# Editing a minibinder against a DUF4939 domain

The target is a DUF4939 domain-containing protein from Austropuccinia psidii MF-1.

Target sequence: MKAPEFFDGTQPFKVRSFIQSCQLIFHNDTVNFSQDRKKVLYATSFLIGRAEKWMEPYLFNLTNQDPRYLLNYWTLFESQLFTLFGDPNEVR

Starting binder: EIVFMKLPASFSAEEAFYEILKELGLKAIPFKEDGDDEDAESFVKVMRNENGRLVKITFKVEGKLYKAFLQENKNDELDVDIFLVPN

All structures and binding outcomes here are predictions from modeled complexes, not measurements.

## M47L

Q: Binder Met47, in strand 2, rests against target Glu56 and Phe60. Would the M47L mutant be preferred over the parent, meaning the best design so far?

A: Yes, it is predicted to bind better and becomes the parent. Leucine keeps both contacts, so its advantage may lie in a less flexible side chain that is easier to fix in place.

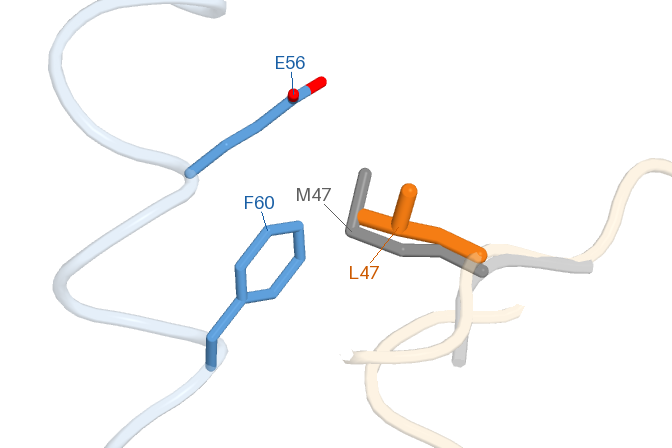
M47L beside target Glu56 and Phe60, with the old side chain gray, the new one orange and target residues blue. Here and below, any dashes link polar atoms that lie close in one sampled model; the text goes by what most predictions agree on, which may be fewer bonds.

## F83L

Q: Binder Phe83, in strand 5, lies against target Leu41, Tyr42 and Ser45. Is it fair to say that F83L outperforms the parent?

A: No, it is predicted to underperform badly and is dropped. The mutant cannot be placed reliably on the target. Leucine probably covers too little of the helix surface that the flat ring spans.

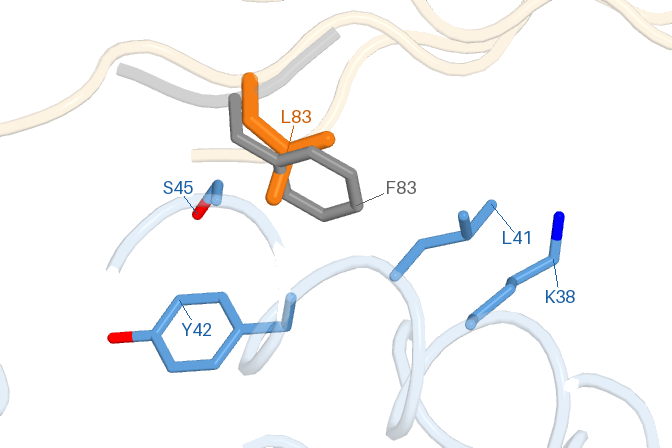
F83L with target Lys38, Leu41, Tyr42 and Ser45.

## K67R

Q: Binder Lys67, in strand 4, touches target Ser45 and hydrogen-bonds to the backbone of target Ser45 and Leu47. How does K67R fare against the parent?

A: About equally in the prediction, so lysine stays. Arginine, also a long, positive donor, makes the same bonds, which likely explains the tie. Elsewhere, binder Pro86 gains target Phe6, while binder Leu47 loses target Glu56.

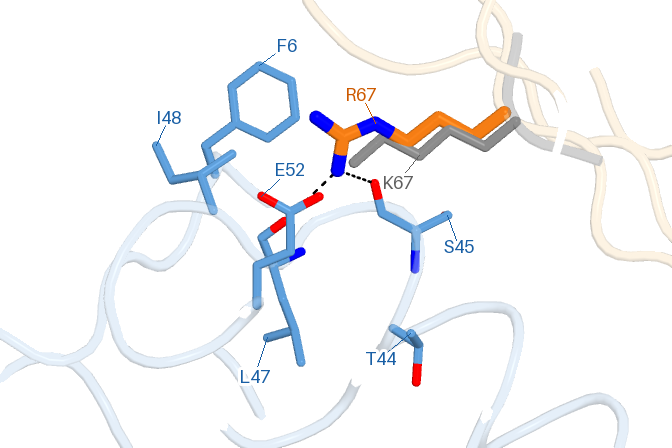
K67R with target Ser45, Leu47 and Glu52.

## L47P

Q: Binder Leu47 contacts target Glu56 and Phe60. Could L47P boost affinity?

A: No, predicted binding falls, and leucine stays. Proline only grazes Phe60. Binder Asn49 also loses its hydrogen bond to the Phe60 backbone, and binder Gln71 leaves target Leu62. Proline lacks a backbone NH and may distort the strand, shifting other contacts.

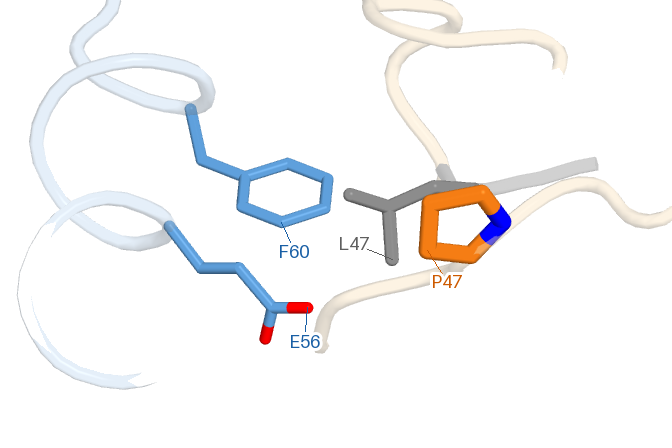
L47P with target Glu56 and Phe60.

## N49M

Q: Binder Asn49, in a loop, leans on target Phe60 and hydrogen-bonds to its backbone. After N49M, does the binder hold more or less tightly?

A: Apparently neither: predicted binding is about level, so the parent stands. Methionine still touches Phe60 but gives up the hydrogen bond. Either that bond matters little or nonpolar contact makes up for it.

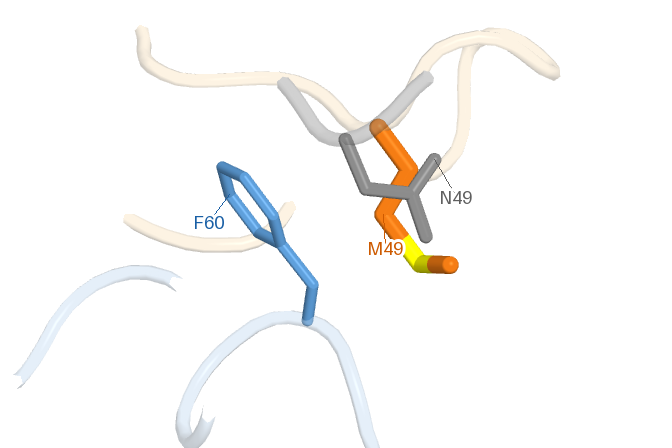
N49M with target Phe60.

## F69L

Q: Binder Phe69, in strand 4, sits among target Leu41, Thr44, Ser45 and Leu59. Does F69L reduce the binder's hold?

A: Yes, the predicted hold is greatly reduced, and phenylalanine stays. No dependable binding arrangement emerges. The ring reaches across two helical segments of the target, a space that the smaller leucine probably cannot fill.

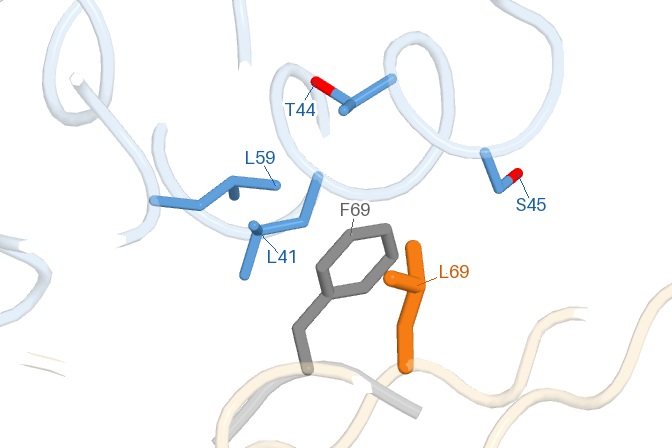
F69L with target Leu41, Thr44, Ser45 and Leu59.

## K56N

Q: Binder Lys56, in strand 3, forms a salt bridge with target Glu52. Would the K56N mutant be preferred over the parent?

A: No, the parent is predicted to bind far better and is kept. Asparagine makes no lasting target contact, and binder Leu47 loses target Glu56. A short, neutral side chain likely lacks both the reach and the charge that Glu52 calls for.

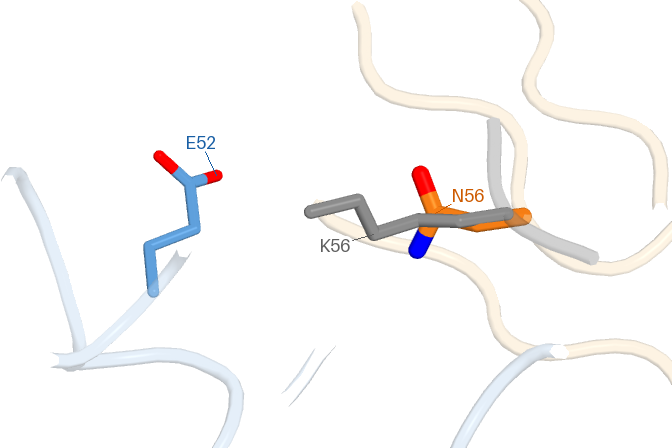
K56N with target Glu52.

## L47Y

Q: Binder Leu47 sits against target Glu56 and Phe60. Is it fair to say that L47Y outperforms the parent?

A: No, it falls far behind in the prediction and is dropped. Tyrosine keeps only Phe60, and binder Val55 loses target Leu59. The bulky, rigid ring may hold this part of the sheet away from the helix.

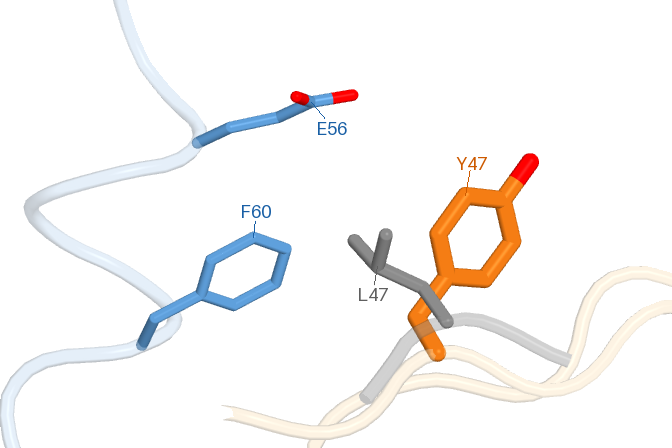
L47Y with target Glu56 and Phe60.

## K67D

Q: Binder Lys67 touches target Ser45 and donates hydrogen bonds to the backbone of target Ser45 and Leu47. How does K67D fare?

A: Far worse, by prediction, so lysine stays. Aspartate hydrogen-bonds to Ser45, but the backbone bonds disappear. Binder Lys56 loses its salt bridge to target Glu52, binder Leu47 loses target Glu56, and binder Phe69 loses Ser45. A carboxylate cannot donate to backbone carbonyls and probably repels Glu52, whereas lysine and arginine suit both.

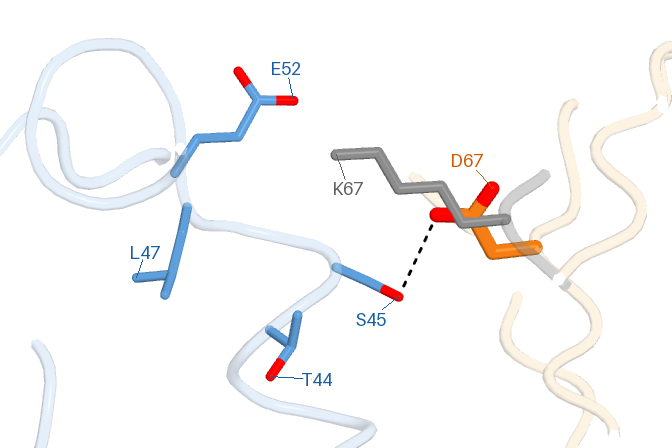
K67D with target Thr44, Ser45, Leu47 and Glu52.

## D81E

Q: Binder Asp81, in strand 5, forms salt bridges with target Arg37 and Lys38 and touches target Leu41. Could D81E boost affinity?

A: No, predicted binding drops sharply, and the edit is discarded. The mutant finds no convincing position on the target. The charge is unchanged, so the extra length may be hard to accommodate, though no contacts are available to confirm this.

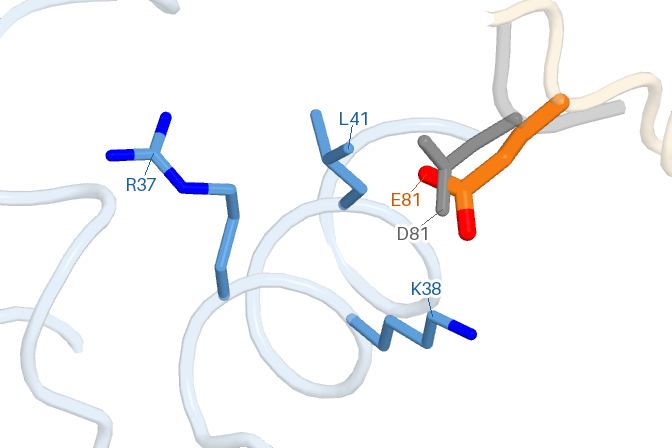
D81E with target Arg37, Lys38 and Leu41.

## L47H

Q: Binder Leu47 meets target Glu56 and Phe60. After L47H, does the binder hold more or less tightly?

A: Much less tightly in the prediction, so leucine remains. Histidine keeps no consistent target contact, and binder Val55 again loses target Leu59. Taken with methionine, proline and tyrosine, this suggests that the site suits a nonpolar chain without a ring.

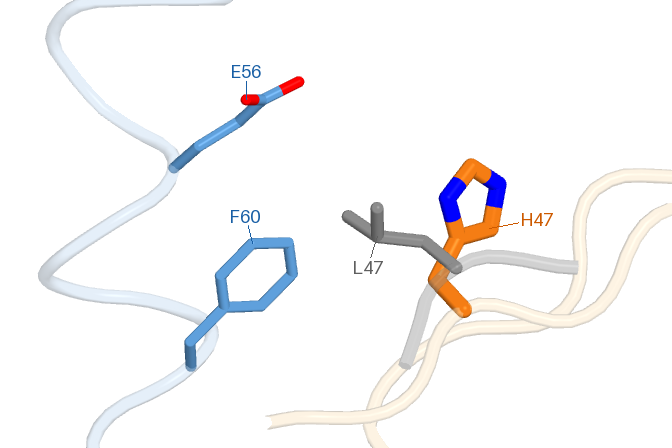
L47H with target Glu56 and Phe60.

## L70V

Q: Binder Leu70, in strand 4, only brushes target Leu62. Does L70V reduce the binder's hold?

A: No, the predicted hold becomes firmer, and this mutant becomes the parent. Valine is just as marginal a contact, but binder Asp81 now rests against target Lys38, and binder Pro86 against target Phe6. The benefit is probably indirect: valine favors β-strands and may steady the strand carrying binder Phe69.

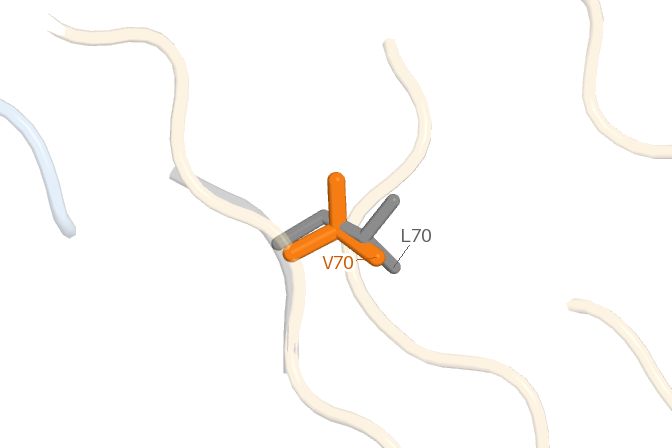
L70V, with no target residue close enough to be drawn.

## P86A

Q: Binder Pro86, at the end of strand 5, touches target Phe6 and Phe46. Would the P86A mutant be preferred over the parent?

A: Yes, it is predicted to bind better and becomes the parent. Alanine keeps Phe6 but loses Phe46, so the contacts do not explain the gain. Removing proline's backbone constraint may let the strand settle more comfortably.

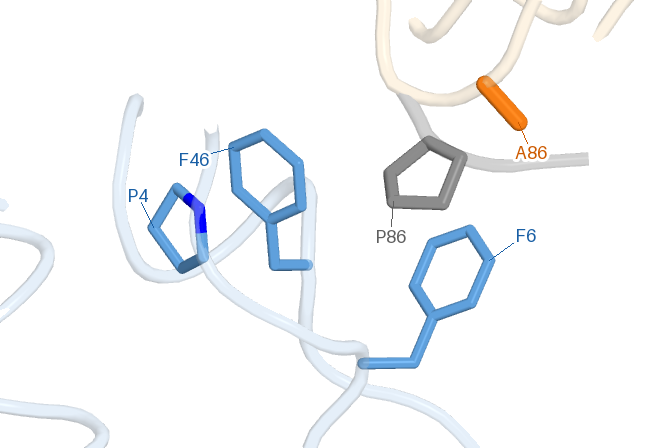
P86A with target Pro4, Phe6 and Phe46.

## E50P

Q: Binder Glu50, in a loop, has no persistent contact with the target. Is it fair to say that E50P outperforms the parent?

A: No, predicted performance is on par, and glutamate stays. Proline does reach target Phe60, but binder Leu47, Asn49 and Val55 already contact that residue, so another partner may add little.

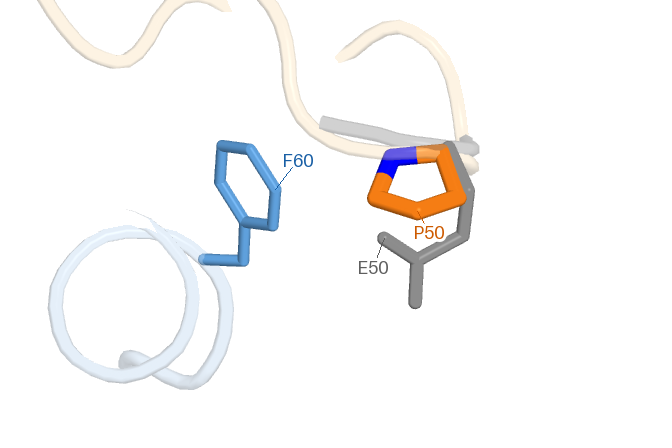
E50P with target Phe60.

## D81A

Q: In the current parent, binder Asp81 lies against target Lys38 and Leu41 and forms a salt bridge with Lys38. How does D81A fare?

A: About equally in the prediction, so the parent is unchanged. Alanine loses the salt bridge and hardly reaches Leu41. Set beside D81E, made on an earlier parent, this suggests that a short side chain matters more here than a negative charge.

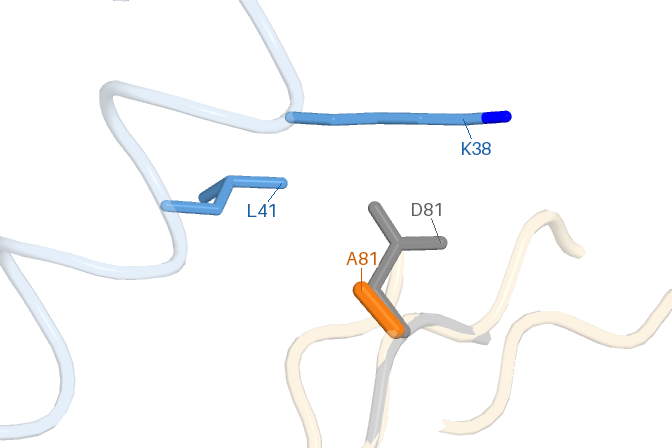
D81A with target Lys38 and Leu41.

## R53Q

Q: Binder Arg53, in a loop, makes no stable target contact. Could R53Q boost affinity?

A: No, binding is expected to stay about level, and arginine is kept. Glutamine just skims target Leu62. The position is probably too peripheral for its charge to matter much.

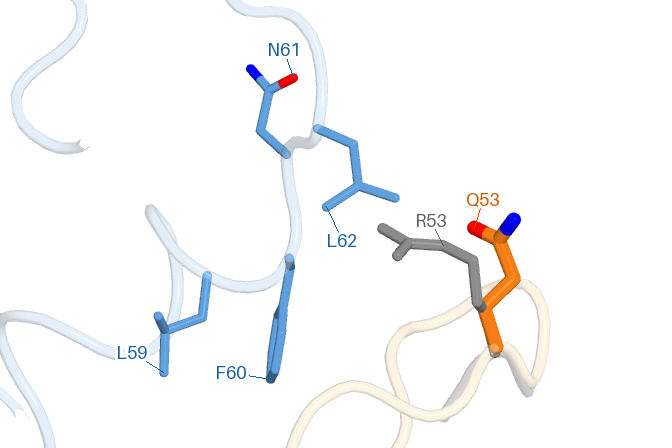
R53Q with target Leu59, Phe60, Asn61 and Leu62.

## The best design

The best design carries M47L/L70V/P86A. It is predicted to bind far better than the starting binder, and its interface is modeled with confidence.

Final binder: EIVFMKLPASFSAEEAFYEILKELGLKAIPFKEDGDDEDAESFVKVLRNENGRLVKITFKVEGKLYKAFVQENKNDELDVDIFLVAN

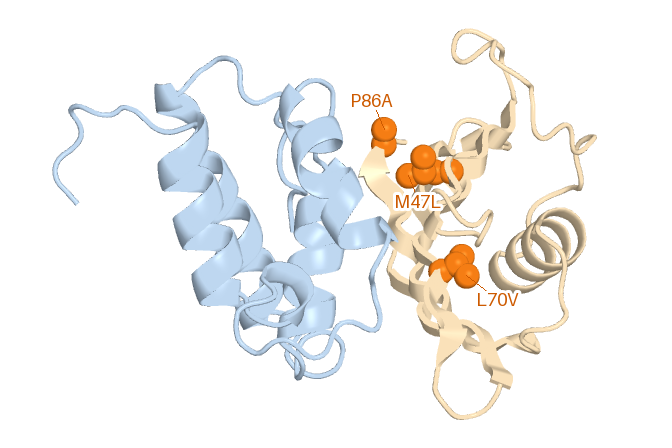
The final complex, with the target pale blue, the binder pale orange and the side chains that differ from the start as orange spheres.

## What this target wants

The predictions favor a β-sheet laid across the target's helices, with aromatic rings at binder positions 69 and 83 covering the surface around target Leu41 and Ser45. Leucine is a poor substitute at either position. Near target Glu56 and Phe60, they favor a nonpolar chain at binder position 47, leucine above methionine, and disfavor proline, tyrosine and histidine.

They also favor long, positive side chains near target Glu52. Binder Lys56 pairs with it, as does binder Lys67 in the final model, while also bonding to the target backbone. Arginine serves about equally at 67, but asparagine at 56 and aspartate at 67 are best avoided. At binder position 81, the predictions accept aspartate or alanine and disfavor glutamate.

Valine at binder position 70 and alanine at 86 are favored, perhaps for their effect on the strands, whereas the loop edits at 49, 50 and 53 make little predicted difference. Binder Ile2, Phe4, Val55, Gln71 and Val85 also contact the target in the final model, but their preferences remain untested.